The target is a diadenosine hexaphosphate hydrolase from Bacillota, possibly a single domain of it. Its site is built mainly from strands and loops, and the binder is a helical miniprotein of 66 residues.

Target sequence: MMNKKKPVIMYPAVAVIIFDDQKRILLQKRADVGLWTIPAGHVEPGETVEEAAVREVYQDTGLIVDPHRLIGVYSDPESQTFEYPDGRLVQFVTSYFEAEITGGSTSKKDPSLIELEYFAPNKLPHDLLPMHPRWLVDAFSDRREAFVR

Starting binder: SKEEERKKLEKEYEKLAKQIRKLKKKWKEPLKGPGDYKDLMVFNFFLRPLEKKIEKILEKLEKLDQ

Co-folded model of the target and the binder:
């Protein structure tokens, strides 16, 4: 008996939180759907998770970052399982980084495609795509060891 | 009132249906692989909740017709 709720495929992903000097969080808004997110995406063949994190931030924002802290690895099925329109379930194993801006420029991005703004953690927008339930708490933790969830 | 409730539901239905059609036009090719990550998040967290709202509106309209 097949259990349709179990994932049939697994993919690696990355997500990246970037703070300014006031501990505000850089969010990006997709113009096509009007939703805010942090930079995130799949790991491509041939990349390390750090390389994927740098690439995803650059592709989305034009910024060059150093992913200097692995906050955690999120793999729990409850938060990391998604459904394709054809009904297949995928589970992402997500390496979640804090990163520091070291270069680049957002002026190279077409603002009609992605908007960028810093938000205080207590004033996040309503139209924020859900992330792991612990994403924000984990990022603000003093713990040096990565969370494994 | 029954008539006011029906007009509200129909107006909301039309707004949501238009929004869903606009999103689905963007995905002429099925979302299939890991490269579809960003659109898969929109599908799971944005489009499917809208579809569920439409289902509830249709159920309410059916009850008003009873």
């Amino acid at each position: 008996m097949m259990n349709k709720k179990k994932p049939v495929i697994m993919y690696p992903a990355v997500a990246v939180i970037i703070f300014d000097d006031q501990k505000r969080i850089l969010l990006q808004k997709r113009a096509d759907v009007g939703l805010w997110t942090i930079p995130a995406g799949h790991v491509e063949p041939g990349e390390t998770v750090e390389e994927a994190a740098v690439r995803e931030v650059y592709q989305d924002t034009g910024l060059i970052v150093d992913p200097h802290r692995l906050i955690g690895v999120y793999s729990d099925p409850e938060s990391q399982t998604f459904e394709y329109p054809d009904g297949r379930l995928v589970q992402f194993v997500t390496s979640y980084f804090e990163a520091e801006i070291t270069g680049g420029s957002t002026s190279k991005k077409d603002p009609s495609l992605i908007e960028l703004e810093y938000f205080a953690p207590n004033k996040l927008p309503h139209d924020l795509l859900p992330m792991h339930p612990r994403w924000l708490v984990d990022a603000f933790s003093d713990r040096r060891e990565a969370f494994v969830r | 009132s029954k008539e006011e409730e029906r007009k509200k539901l129909e107006k909301e239905y039309e707004k949501l249906a238009k929004q869903i059609r606009k999103l689905k036009k963007k995905w002429k090719e099925p979302l299939k692989g890991p490269g579809d990550y960003k659109d898969l998040m929109v599908f799971n967290f944005f489009l499917r909740p809208l579809e569920k709202k439409i289902e509830k509106i249709l159920e309410k309209l059916e009850k008003l017709d009873q």

The site includes the target's aromatic Tyr11, Phe82, Tyr84 and Phe92, nonpolar Val33, Leu35 and Leu129, and charged Arg30, Asp32, Asp60 and Glu83. Nothing here is measured: structures are computed, and every effect is judged from a model's assessment of the interface. Each step alters the parent, meaning the best design so far.

## Step 1

Problem: What follows from Pro34 to Phe in the binder's loop and Tyr37 to Phe in its second helix?

Solution: The variant scores below the parent. Phe34 trades contact with target His42 for Ile9, and Phe37 leaves Ala13 for His42. Either rearrangement could be responsible.

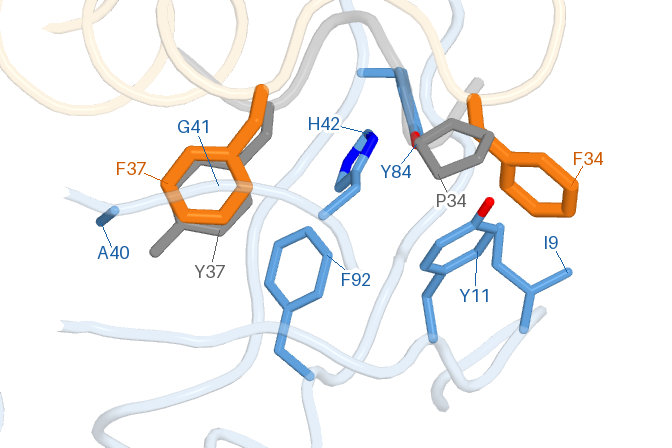
Pro34 to Phe and Tyr37 to Phe near target Tyr11, His42 and Phe92, with old side chains gray, new ones orange and target residues blue. Only one of the repeated predictions is pictured each time, with dashes for its possible hydrogen bonds; a bond that most other predictions lack is treated as absent in the text.

## Step 2

Problem: How do Lys38 to Glu and Phe43 to Tyr, both in the second helix, fare?

Solution: Predicted binding is about unchanged. Salt bridges to target Glu56 and Asp60 give way to like charges in proximity, so they appear dispensable. Tyr43 still lies against target Glu83 and Pro85.

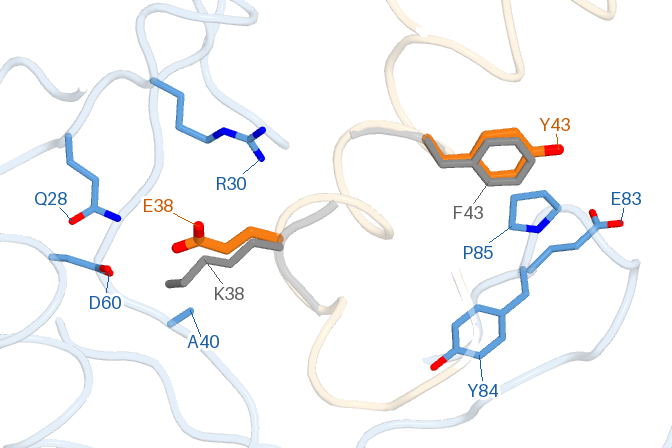
Lys38 to Glu and Phe43 to Tyr near target Asp60, Glu83 and Pro85.

## Step 3

Problem: Do Val42 to Ile and Phe46 to Leu help the second helix?

Solution: The pair underperforms in silico. Ile42 keeps target Val33 and adds Leu35, but Leu46 lacks the ring's contact with Leu35. Shorter reach at position 46 may be the cost.

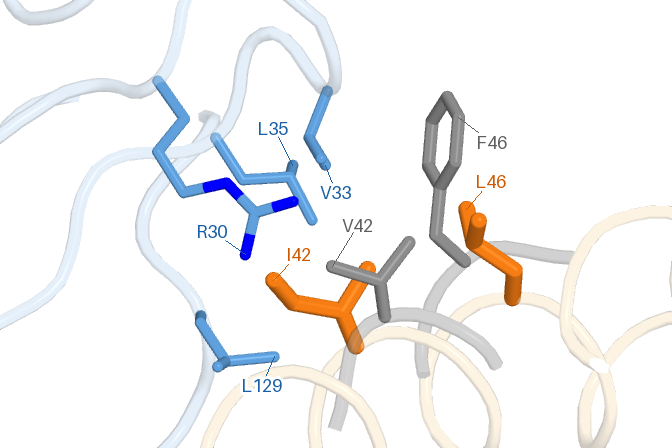
Val42 to Ile and Phe46 to Leu near target Val33 and Leu35.

## Step 4

Problem: What about Leu40 to Gln with Phe43 to Tyr, in the same helix?

Solution: This is a far poorer predicted binder, with no reliable placement. Leu40 normally rests on target Phe82 and Tyr84. Since Tyr43 is tolerated in step 2, suspicion falls on putting a polar amide against those rings.

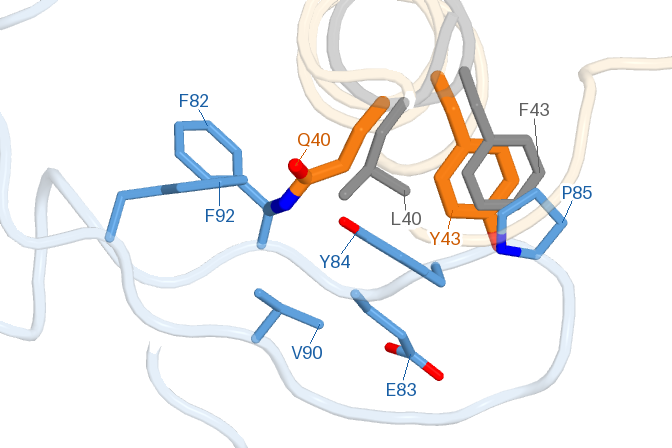
Leu40 to Gln and Phe43 to Tyr near target Phe82, Tyr84 and Pro85.

## Step 5

Problem: Further along that helix, what do Phe45 to Leu and Arg48 to Asn do?

Solution: The predicted effect is strongly negative, and docking becomes uncertain. The parent's Phe45 meets target Phe82 and Pro130, while Arg48 pairs with Glu83. Asparagine cannot form that salt bridge, but the blame cannot be divided.

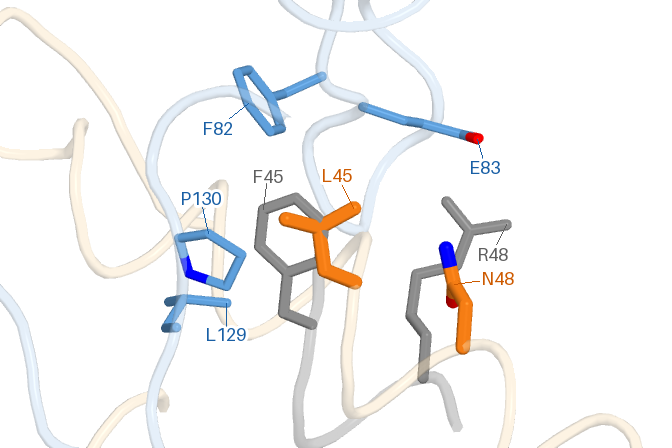
Phe45 to Leu and Arg48 to Asn near target Phe82, Glu83 and Pro130.

## Step 6

Problem: How do Leu31 to Gln in the loop and Tyr37 to His compare with the parent?

Solution: They score about level. Gln31 lets go of target Pro85, and His37 gives up Ala13 and Ala40 while keeping Gly41 and Phe92. The binder shifts, and new backbone hydrogen bonds from its loop may compensate.

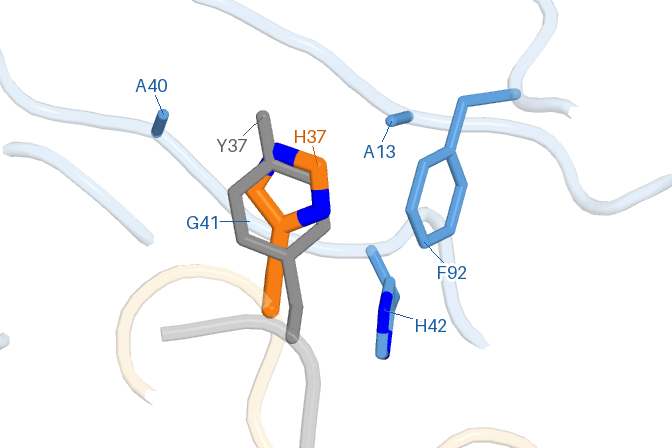
Tyr37 to His near target Gly41, His42 and Phe92.

## Step 7

Problem: What results from Lys38 to Arg and Phe43 to Leu?

Solution: The variant is less likely to bind, by the model. In a shifted pose, Arg38 keeps the salt bridge to target Asp60 but not Glu56, and Leu43 holds Pro85 but not Glu83. Given step 2, the lost ring is a likelier cause than the lost bridge.

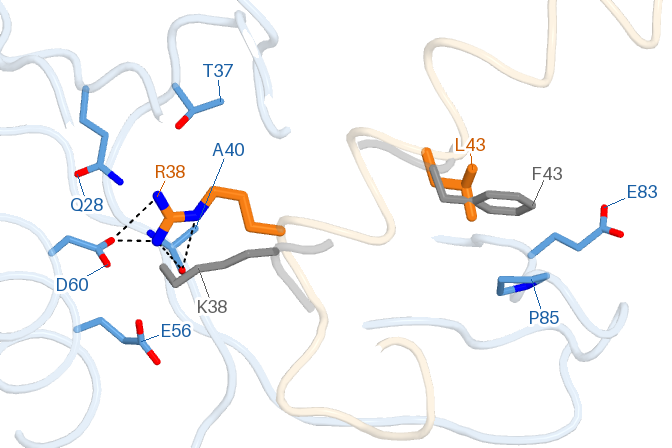
Lys38 to Arg and Phe43 to Leu near target Asp60, Glu83 and Pro85.

## Step 8

Problem: Do Asp36 to Ser in the loop and Lys52 to Arg in the second helix matter?

Solution: The predicted effect is negative. Neither original residue touches the target consistently, and Ser36 only grazes target His42. These contacts do not explain the drop.

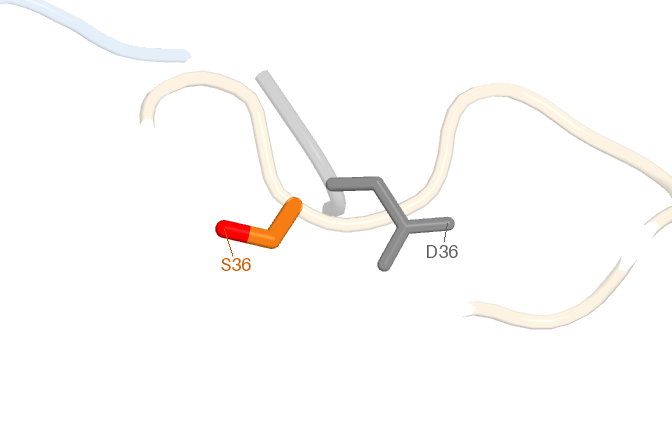
Asp36 to Ser, with no target residue close enough to draw.

## Step 9

Problem: What happens with Leu31 to Tyr and Phe45 to Tyr?

Solution: The design scores far below the parent, and the model cannot place it confidently. Leu31 normally contacts target Pro85, and Phe45 contacts Phe82 and Pro130. A hydroxyl may suit the latter nonpolar patch poorly, though bulk at position 31 could also interfere.

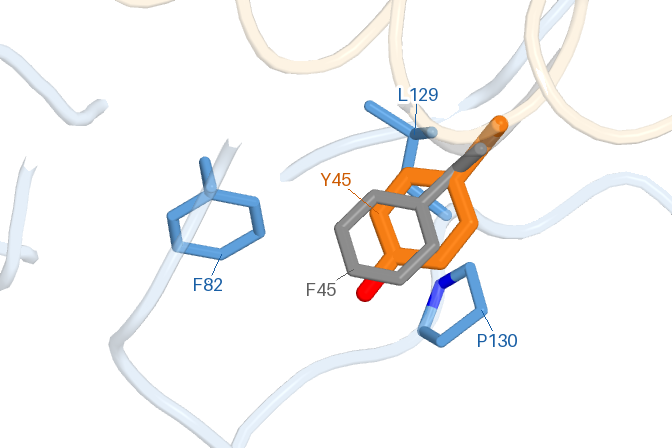
Phe45 to Tyr near target Phe82, Leu129 and Pro130.

## Step 10

Problem: How does the loop take Lys32 to Ala with Pro34 to Leu?

Solution: It yields a poorer predicted binder. Position 32 loses its backbone hydrogen bond to target Arg88, which binder Gly33 picks up. Leu34 keeps target Tyr11 but bonds to Tyr84 instead of His42. The reshuffled loop seems to fit this parent less well.

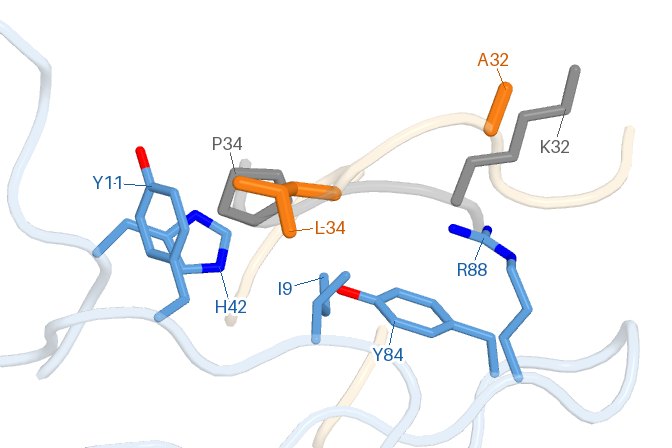
Lys32 to Ala and Pro34 to Leu near target Tyr11, Tyr84 and Arg88.

## Step 11

Problem: What comes of Asp39 to Ile and Glu51 to Tyr in the second helix?

Solution: The variant outperforms the parent in silico and replaces it. Asp39 pairs with target Arg30 but sits near the like-charged Asp32, whereas Ile39 only brushes them. Tyr51 hydrogen-bonds to target Glu83, where Glu51 has no lasting contact, and the pose moves. Relieved repulsion, the new bond or both may help.

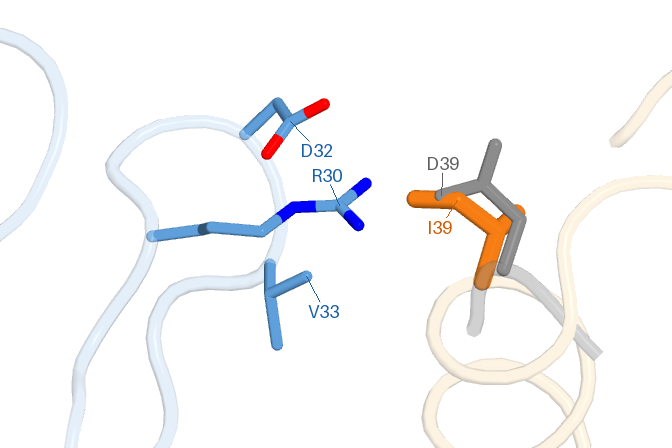
Asp39 to Ile near target Arg30, Asp32 and Val33.

## Step 12

Problem: On this parent, how do Lys32 to Ala and Tyr37 to Leu fare?

Solution: They give a better predicted binder, and both carry forward. Ala32 gains a backbone hydrogen bond to target Arg88. Leu37 drops target Ala13 and His42 but keeps Ala40, Gly41 and Phe92, so a ring seems unnecessary. Binder Leu31 also settles against target Tyr84 and Pro85, perhaps adding to the gain.

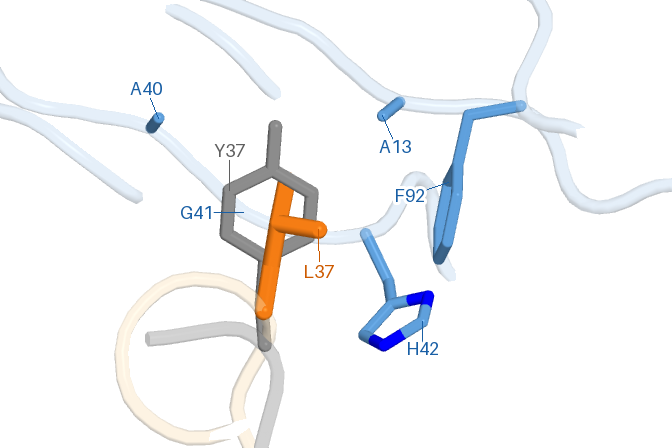
Tyr37 to Leu near target Ala40, Gly41 and Phe92.

## Step 13

Problem: What is the effect of Trp27 to Tyr in the first helix with Pro34 to Leu?

Solution: The predicted effect is positive, making this the parent. Position 27 scarcely meets the target either way. Leu34 retains target Tyr11 and the backbone bond to Tyr84, and adds packing with His42. That packing is absent in step 10, suggesting that leucine's value depends on its surroundings, though Tyr27 may contribute.

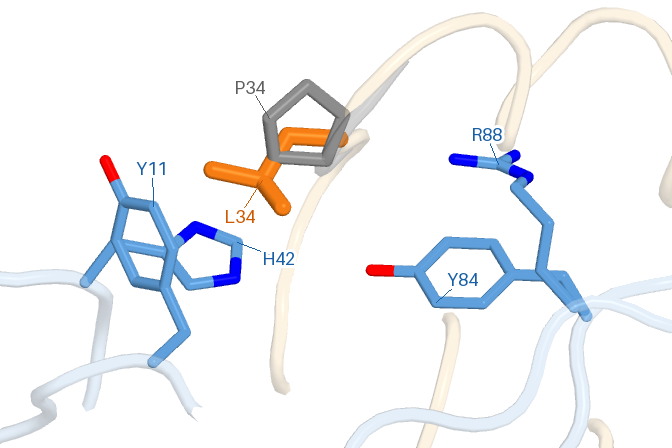
Pro34 to Leu near target Tyr11, His42 and Tyr84.

## Step 14

Problem: Do Pro30 to Ser in the loop and Lys38 to Thr change the prediction?

Solution: The effect is roughly neutral. Position 30 stays off the target. Thr38 gives up bonds to target Asp60 and Ala40 and nestles against Val33 and Thr37. Escaping the like charge of target Arg30 may offset the loss.

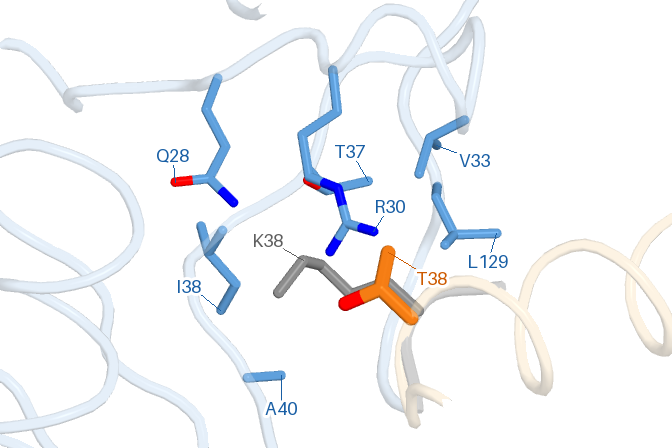
Lys38 to Thr near target Arg30, Val33 and Thr37.

## Step 15

Problem: What do Asp36 to Tyr and Leu40 to Glu do?

Solution: The variant underperforms greatly in silico, with no trustworthy pose. In this parent, Asp36 pairs with target Arg30, and Leu40 lies among Phe82, Tyr84 and Phe92. Burying a charge there is probably costly, echoing step 4, but the salt bridge is removed too.

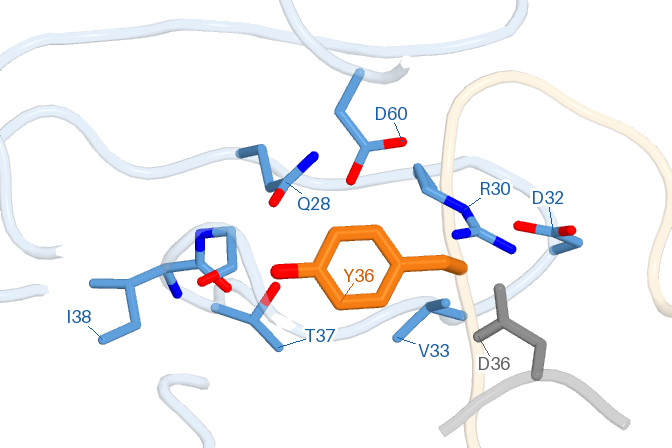
Asp36 to Tyr, laid onto the parent's pose, near target Arg30 and Asp32.

## Step 16

Problem: How does Lys22 to Ala, in the first helix, combine with Lys38 to Thr?

Solution: The pair scores much like the parent. Position 22 has no steady partner, and Thr38 again exchanges the salt bridge to target Asp60 for contact with Val33.

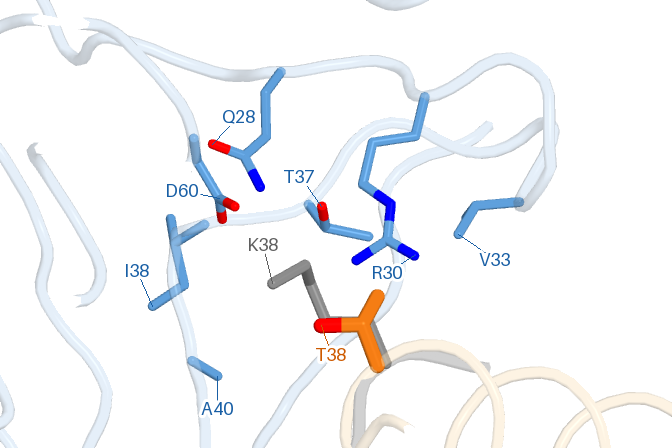
Lys38 to Thr near target Val33, Thr37 and Asp60.

## Step 17

Problem: What about Phe45 to Met and Ile57 to Val in the second helix?

Solution: Predicted binding holds steady. Met45 keeps target Leu35 and swaps Leu129 for Pro130, while position 57 stays clear. A flexible nonpolar chain apparently can stand in for the ring.

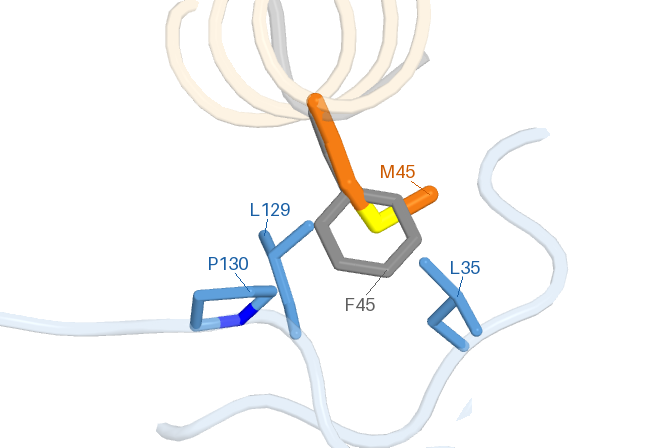
Phe45 to Met near target Leu35, Leu129 and Pro130.

## Step 18

Problem: Do Glu4 to Ala and Lys28 to Ala alter the first helix's contribution?

Solution: The model sees little difference. Position 4 is away from the interface, and position 28 only skims target Pro85 before and after.

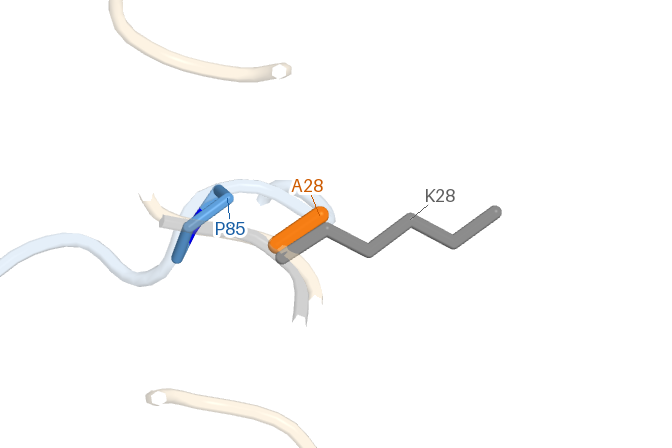
Lys28 to Ala near target Pro85.

## Step 19

Problem: What results from Glu4 to Ala with Lys38 to Thr?

Solution: The variant is about as likely to bind, by the model. Ala4 makes no contact, and Thr38 lies against target Val33 and Thr37, with no evident penalty for leaving Asp60.

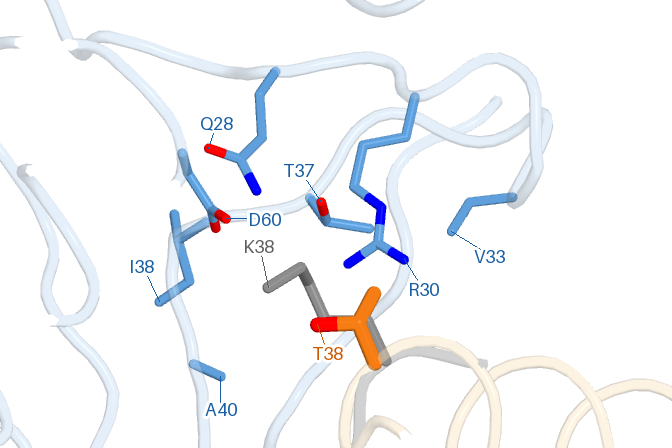
Lys38 to Thr near target Val33, Thr37 and Asp60.

## What the target favors

The best design comes from step 13 and scores far above the start, with a confidently predicted interface. It carries Trp27 to Tyr, Lys32 to Ala, Pro34 to Leu, Tyr37 to Leu, Asp39 to Ile and Glu51 to Tyr.

Final binder: SKEEERKKLEKEYEKLAKQIRKLKKKYKEPLAGLGDLKILMVFNFFLRPLYKKIEKILEKLEKLDQ

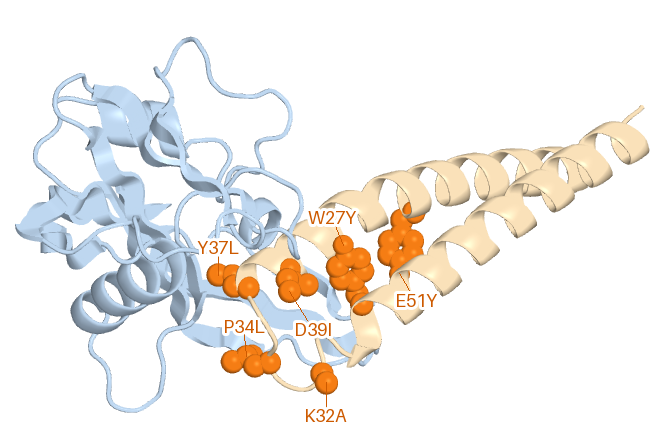
The final complex, with the target pale blue, the binder pale orange and side chains that differ from the start as orange spheres.

The predictions favor a nonpolar face on the binder's second helix: Leu37 against target Ala40, Gly41 and Phe92, Leu40 and Met41 against Phe82, an aromatic at 43 against Pro85, and Phe or Met at 45 beside Leu35. In the loop, Leu31 and Leu34 combine packing with backbone bonds to target Arg88 and Tyr84. Hydrogen bonds from binder Asn44 and Tyr51 hold target Glu83, and an uncharged residue at 39 appears to suit the neighborhood of target Asp32. Position 38 needs no positive charge.

Because substitutions come in pairs, the cautions are inferences. The predictions argue most against polar or charged side chains at binder position 40, and also against Leu or Tyr at 45, replacing Asp36, and shrinking Phe43, Phe46 or Arg48.